Engineer: The target is a HEPN domain-containing protein, with this sequence: MREEILLYLDRAKKFRRNAEFNFRNNDYDLAMFHIEMAMQLLIKAKLLHLKGYFEKTYSLRKLLSELEDVEGVNDFMKKYRVVLRNLERAYITSRYYFEEFFEDEVEEAFKALSELEEILWRE

The starting minibinder is: MKWSKKEVEERIKPIYSKFKGKNPKAQHAYQSALDILYFYSDPDGFVSDDDAFFIYNLLKRYAER

Co-folded model of the target and the binder:
Amino acid sequence: MREEILLYLDRAKKFRRNAEFNFRNNDYDLAMFHIEMAMQLLIKAKLLHLKGYFEKTYSLRKLLSELEDVEGVNDFMKKYRVVLRNLERAYITSRYYFEEFFEDEVEEAFKALSELEEILWRE
Amino acid sequence: MKWSKKEVEERIKPIYSKFKGKNPKAQHAYQSALDILYFYSDPDGFVSDDDAFFIYNLLKRYAER
């Protein structure tokens, strides 16, 4: 496995840990931001692994559409459609202000992150 | 316009230094800002104006909570 891919996966773990710290401190907007960053890295690492490149975008749904041939990705996008939209929103709005997110939204986003890691990187 | 990693670190370090030891989140906030800086840096070690602004404001918002 290429060093770049391993670096992305390692960074995704750091952003997950940052999100967990944010969650424990009720900083749900920052937790959502860091979950989006972690998810972005998991997807970009998979694109780099399979195709050798990825689009420079923050959009999780756009990036995942480039992986629609991977088993489980289309079902994941359907299952977590609202989560993906909220994560993308958190990525944008955290640059400017604190948007209100709720505990259960962050919990569902962590679940989505874990499920996507299994879909893309299980083995 | 681009910023070097050094320029961004110089911009955020005074914020961290002001709250170090006074805000229990300050160390984590600083480390989070560095993680983001490395994520957004291009291969030559530069970041865009937007990303530099984001990193600065993120740490500032942590420090003000």

Analyst: Every structure and binding outcome we discuss is a computed prediction, with no measurement behind it.

Engineer: The first step is Y38→D in the binder's second helix, where the tyrosine only grazes target R11. True or false: the variant is predicted to bind less tightly than the starting design.

Analyst: False; it is predicted to bind far more tightly, and becomes the working design. D38 forms a salt bridge and a backbone hydrogen bond with R11, although binder I36 loses touch with target F15. A small, negative side chain probably suits the arginine's surroundings better than a bulky ring.

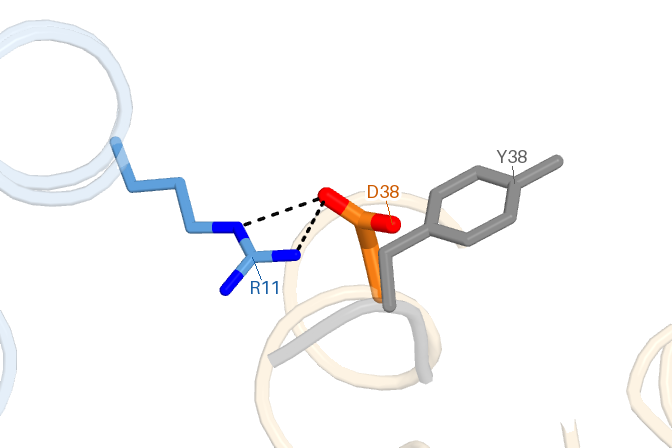
Y38→D beside target R11, with the old side chain in gray, the new one in orange and target residues in blue. The close-ups each come from a single predicted structure, whose polar contacts are dashed; the description keeps to bonds found in a majority of the models.

Engineer: In the same helix, D35 rests against target K14 and F15 and hydrogen-bonds to N18. With D35→P, does the modelled binder hold on as well as before?

Analyst: No, it is expected to hold on less well, so D35 stays. Proline still meets K14 and F15 but cannot make the N18 bond. Nearby, binder F39 picks up contacts, while I36 leaves target F33 and M37 and D38 loses its salt bridge. The missing bond and proline's tendency to distort helices are both plausible causes.

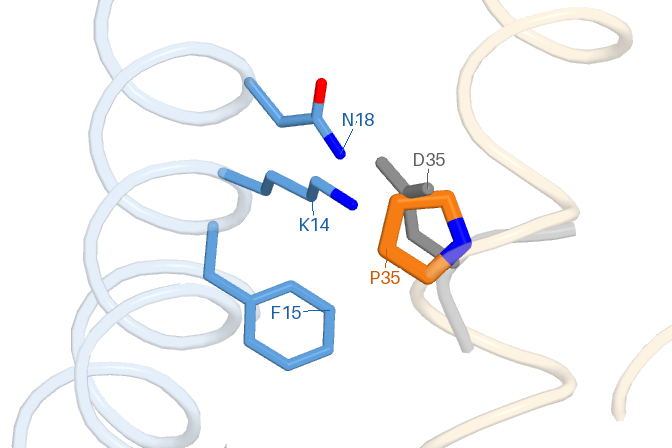
D35→P with target K14, F15 and N18.

Engineer: Binder F39 nestles among target F15, M37 and L41. Is F39→D likely to strengthen binding?

Analyst: No, predicted binding is far weaker, and we keep F39. The variant cannot be placed on the target with any confidence. Those target side chains form a greasy patch, and aspartate presumably both leaves it uncovered and brings a charge that is costly to bury.

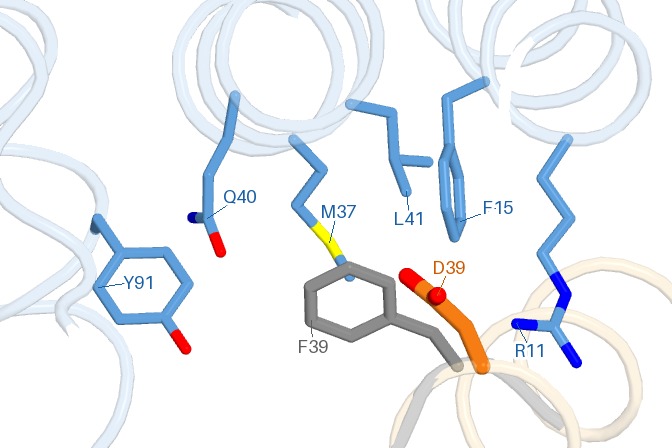
F39→D laid onto the earlier design's pose, with target residues including F15, M37 and L41.

Engineer: Next is Q31→R/D51→E. Binder Q31 has no stable contact, while D51, in the third helix, forms a salt bridge with target R95. True or false: predicted binding is looser than for the working design.

Analyst: False; it is tighter in the prediction, and both substitutions go forward. Neither new residue engages the target steadily. Binder H28 gains a hydrogen bond to target N18, but the D38 salt bridge, the I36 contact with target M37 and binder Y40's bond to R95 all disappear. These contacts don't explain the gain, and neither substitution can be credited alone.

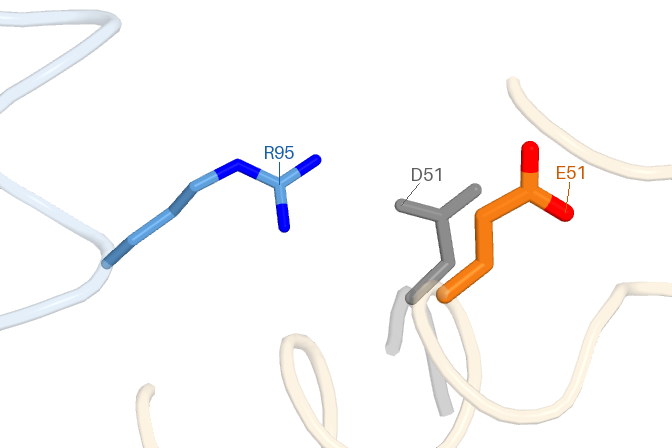
D51→E near target R95.

Engineer: Binder F53, also in the third helix, makes no lasting contact with the target. Is the F53→L variant expected to hold on as well?

Analyst: Yes, about as well in the prediction, so the working design keeps F53. Leucine doesn't engage the target either. Exchanging one hydrophobic residue for another away from the contact surface probably changes little.

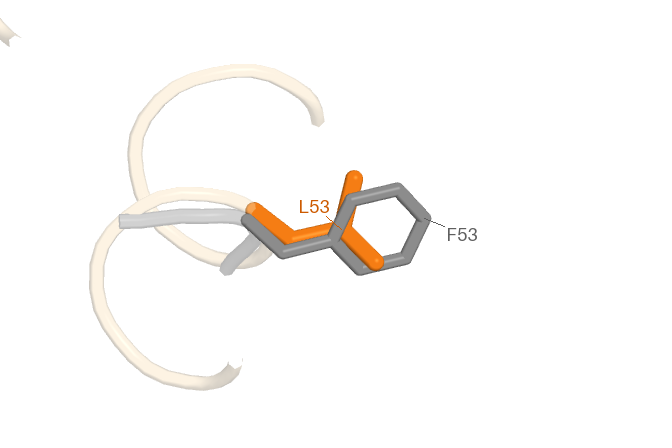
F53→L, with no target residue close enough to be drawn.

Engineer: Binder R61 hydrogen-bonds to the backbone of target S94, and the terminal R65 forms salt bridges with target D27 and D29. Both lie against target F98. Is R61→K/R65→Y likely to strengthen binding?

Analyst: No, it probably weakens it greatly, and both arginines stay. No reliable bound arrangement emerges. Tyrosine has no positive charge for the aspartates, and lysine lacks arginine's flat, hydrogen-bonding head. Either change could be responsible.

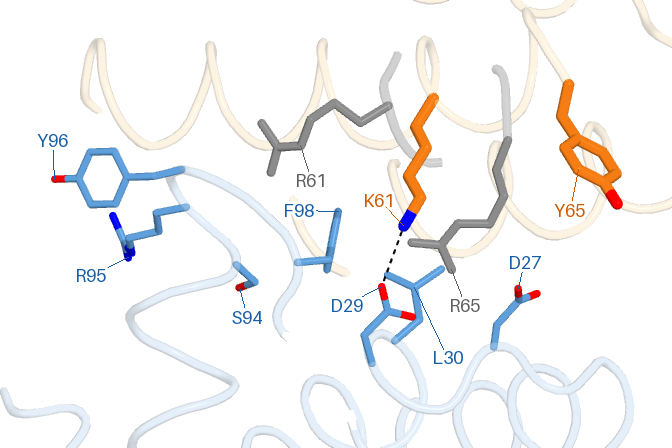
R61→K/R65→Y with target residues including D27, D29, S94 and F98.

Engineer: Now K25→N/L58→M. In the binder's second helix, K25 pairs with the charge of target D27; in the third, L58 sits against target L30, F33 and F98. True or false: this variant is modelled as binding less tightly.

Analyst: True, far less tightly in the prediction, and we drop it. The new asparagine touches target F21 and hydrogen-bonds to target N25, but the lysine's salt bridge is gone. Methionine keeps only L30. Binder H28, D38 and Y40 lose hydrogen bonds, despite new polar contacts from S32 and R61. Lost charge pairing and poorer hydrophobic fit may both contribute.

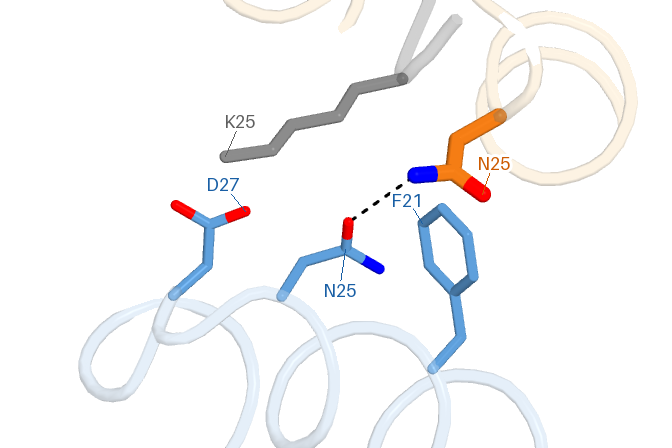
K25→N with target F21, N25 and D27.

Engineer: K25→L/D38→V replaces the lysine paired with target D27 and the aspartate that has a backbone hydrogen bond with target R11. Does the predicted hold remain as good?

Analyst: No, the computed hold is much poorer, so neither is kept. L25 leans on target F21, and V38 only brushes R11. Hydrogen bonds shift elsewhere, and binder R65 loses its bridge to target D29. Both substitutions put hydrophobic groups beside target charges, a likely poor match, though their effects can't be separated.

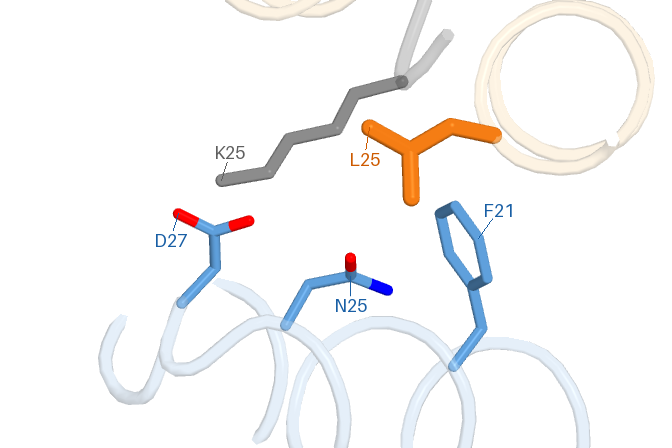
K25→L with target F21, N25 and D27.

Engineer: D42 is in a binder loop and has no regular partner on the target. Is D42→G likely to strengthen binding?

Analyst: No, it probably weakens it, and D42 remains. Glycine makes no stable contact either, and binder Y40 even regains its bond to target R95, so the contacts don't account for the loss. Glycine may make the loop too flexible.

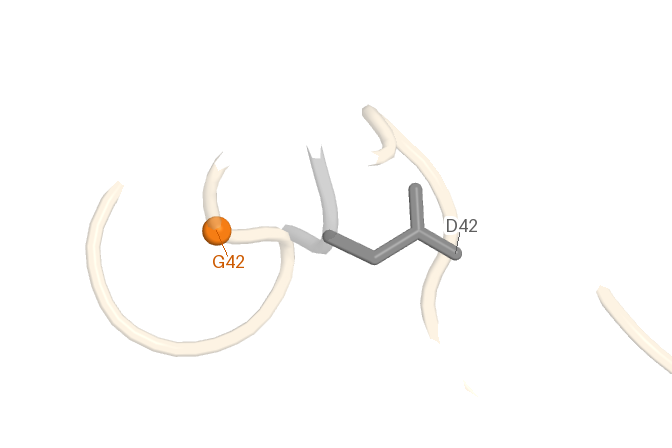
D42→G, with no target residue near enough to show.

Engineer: F54, in the binder's third helix, lies against target F33, S94 and R95. True or false: F54→L is predicted to bind less tightly.

Analyst: True, and the predicted loss is large, so F54 stays. Leucine still reaches F33 and R95, but not S94. This site seems to need a broad aromatic ring to fill it, and a smaller hydrophobic group falls short.

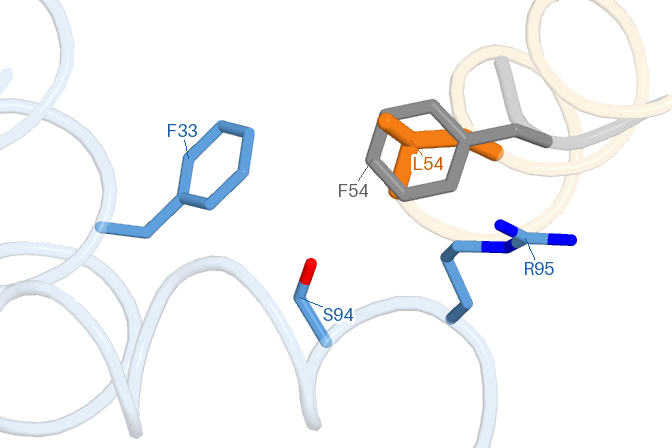
F54→L with target F33, S94 and R95.

Engineer: R65→N changes only the binder's terminal arginine, which bridges to target D27 and D29 and touches F98. Is this variant expected to hold on as well as before?

Analyst: No, its predicted hold is much weaker, and we retain R65. Asparagine finds no consistent partner, and binder H28 loses its bond to target N18. Both asparagine here and tyrosine earlier remove the positive charge, which suggests that this acidic patch needs it.

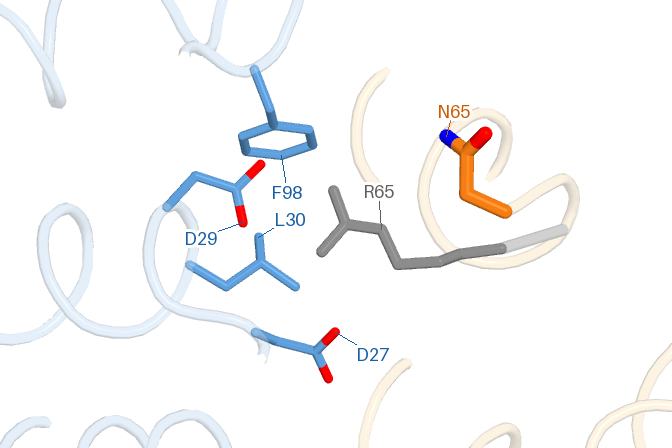
R65→N with target D27, D29, L30 and F98.

Engineer: W3→I/S41→T alters the binder's first strand and a loop. Neither original residue steadily touches the target. Is it likely to strengthen binding?

Analyst: Yes, likely, and this becomes the working design. I3 and T41 make no steady contact themselves. However, binder Y40 now hydrogen-bonds to target R95 and E51 forms a salt bridge with it, while H28 loses its bond to N18. The pair may act indirectly, by settling the binder against R95.

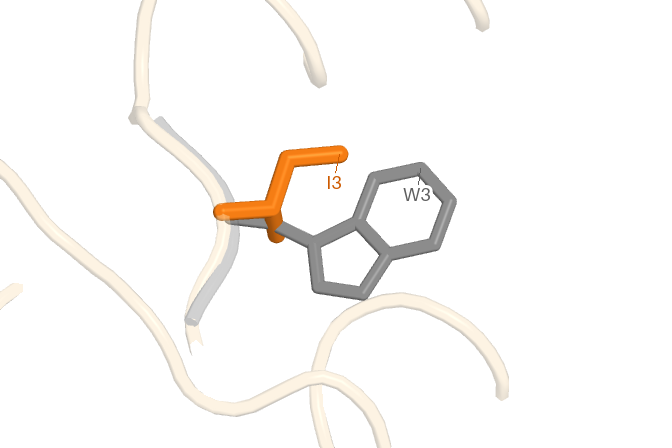
W3→I, with no target residue within drawing range.

Engineer: K5→R/P14→E changes residues in the binder's first helix that have no lasting target contacts. True or false: the modelled binding is less tight.

Analyst: False; it is predicted to be tighter, and both join the working design. The new residues don't engage the target, but binder H28 recovers its bond to N18 and I36 returns to target F15. Removing a proline could steady the helix and support the binding face, though its effect is not separated from that of K5→R.

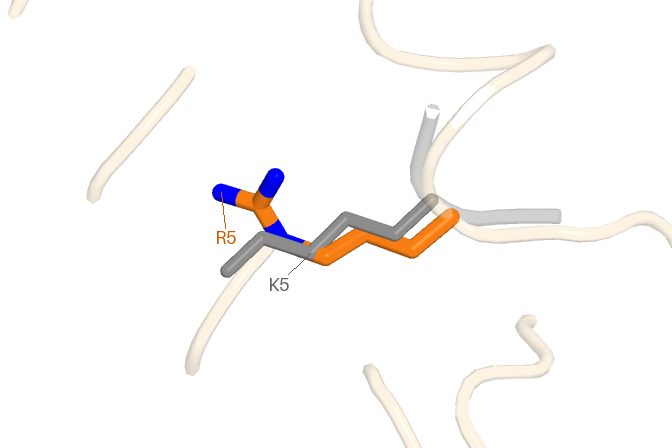
K5→R, with no target residue close enough to appear.

Engineer: Binder K25 now touches target N25 as well as pairing with D27. With K25→R, is the predicted hold as good?

Analyst: Yes, the computed hold is about the same, so we stay with lysine. Arginine preserves the salt bridge and hydrogen-bonds to the backbone of N25. Either positive residue seems to serve, which fits the losses with asparagine and leucine, although those came with other substitutions.

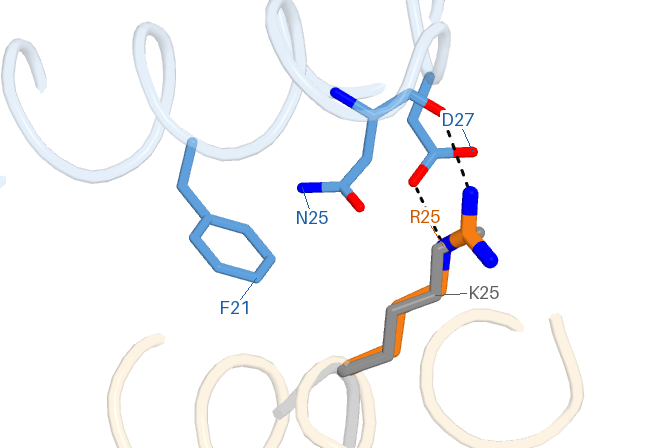
K25→R with target F21, N25 and D27.

Engineer: A29→V/I36→L is in the binder's second helix. A29 has no stable target contact, and I36 fits against target F15 and F33. Is this likely to strengthen binding?

Analyst: No, it probably weakens it, and we keep neither. L36 meets the same rings, and V29 finds no partner. Binder K25 gains contact with target F21, while H28 loses its N18 bond. The altered shapes may nudge the helix, but the contacts don't show which substitution matters.

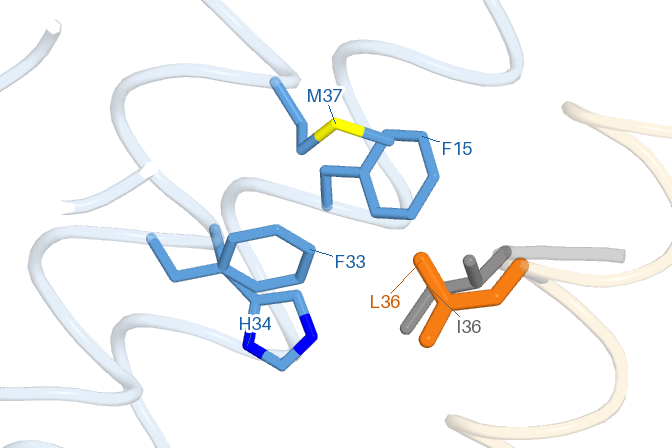
I36→L with target F15, F33, H34 and M37.

Engineer: Then D35→E/I36→V. Binder D35 touches target K14 and F15 and bonds to N18, while I36 meets F15 and F33. True or false: predicted binding is less tight.

Analyst: True, it is expected to be weaker, so the working design stands. E35 keeps K14 and N18 and adds a salt bridge to target R17, but leaves F15. The shorter valine only skims both rings. Binder H28's bond to N18 and E51's bridge to R95 also vanish. Thinner hydrophobic contact may outweigh the new charge pair, though neither substitution is isolated.

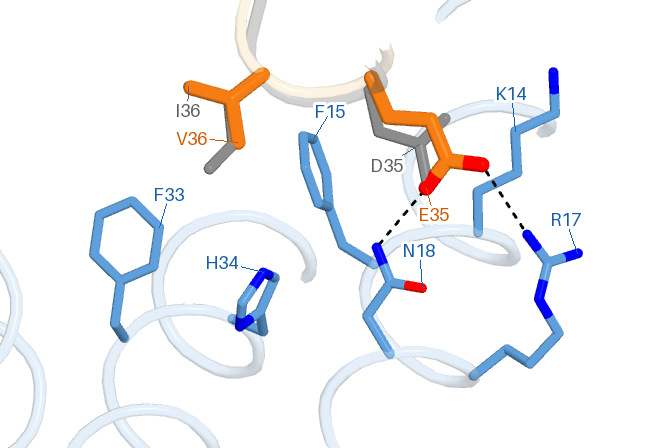
D35→E/I36→V with target residues including K14, F15, R17, N18 and F33.

Engineer: Which design comes out best overall?

Analyst: The one carrying W3→I/K5→R/P14→E/Q31→R/Y38→D/S41→T/D51→E. It is predicted to bind far better than the starting design, with a confidently modelled interface. Its sequence is: MKISRKEVEERIKEIYSKFKGKNPKAQHAYRSALDILDFYTDPDGFVSDDEAFFIYNLLKRYAER

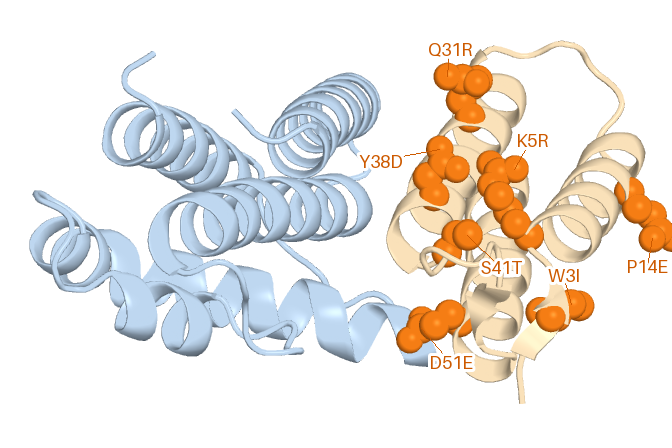
The whole final complex, with the target in pale blue, the binder in pale orange and side chains that differ from the start as orange spheres.

Engineer: What does this target want from a binder?

Analyst: The predictions favor a hydrophobic center edged with matching polar groups. Binder F39 covers target F15, M37 and L41, and F54 fills the site at F33, S94 and R95. I36 and L58 add hydrophobic contact, though the evidence for them comes from paired substitutions.

Around that center, they favor aspartate at binder position 38 beside target R11, aspartate at 35 for N18, arginine at 65 for D27 and D29, and lysine or arginine at 25 for D27. Binder H28, Y40, E51, R61 and Y62 complete the modelled polar contacts, but their individual importance is unsettled.

The predictions argue against a charge at 39, leucine at 54, proline at 35, glycine at 42, and losing the positive charges facing the target's aspartates. Positions outside the interface can help too, probably by supporting the helices that do the binding.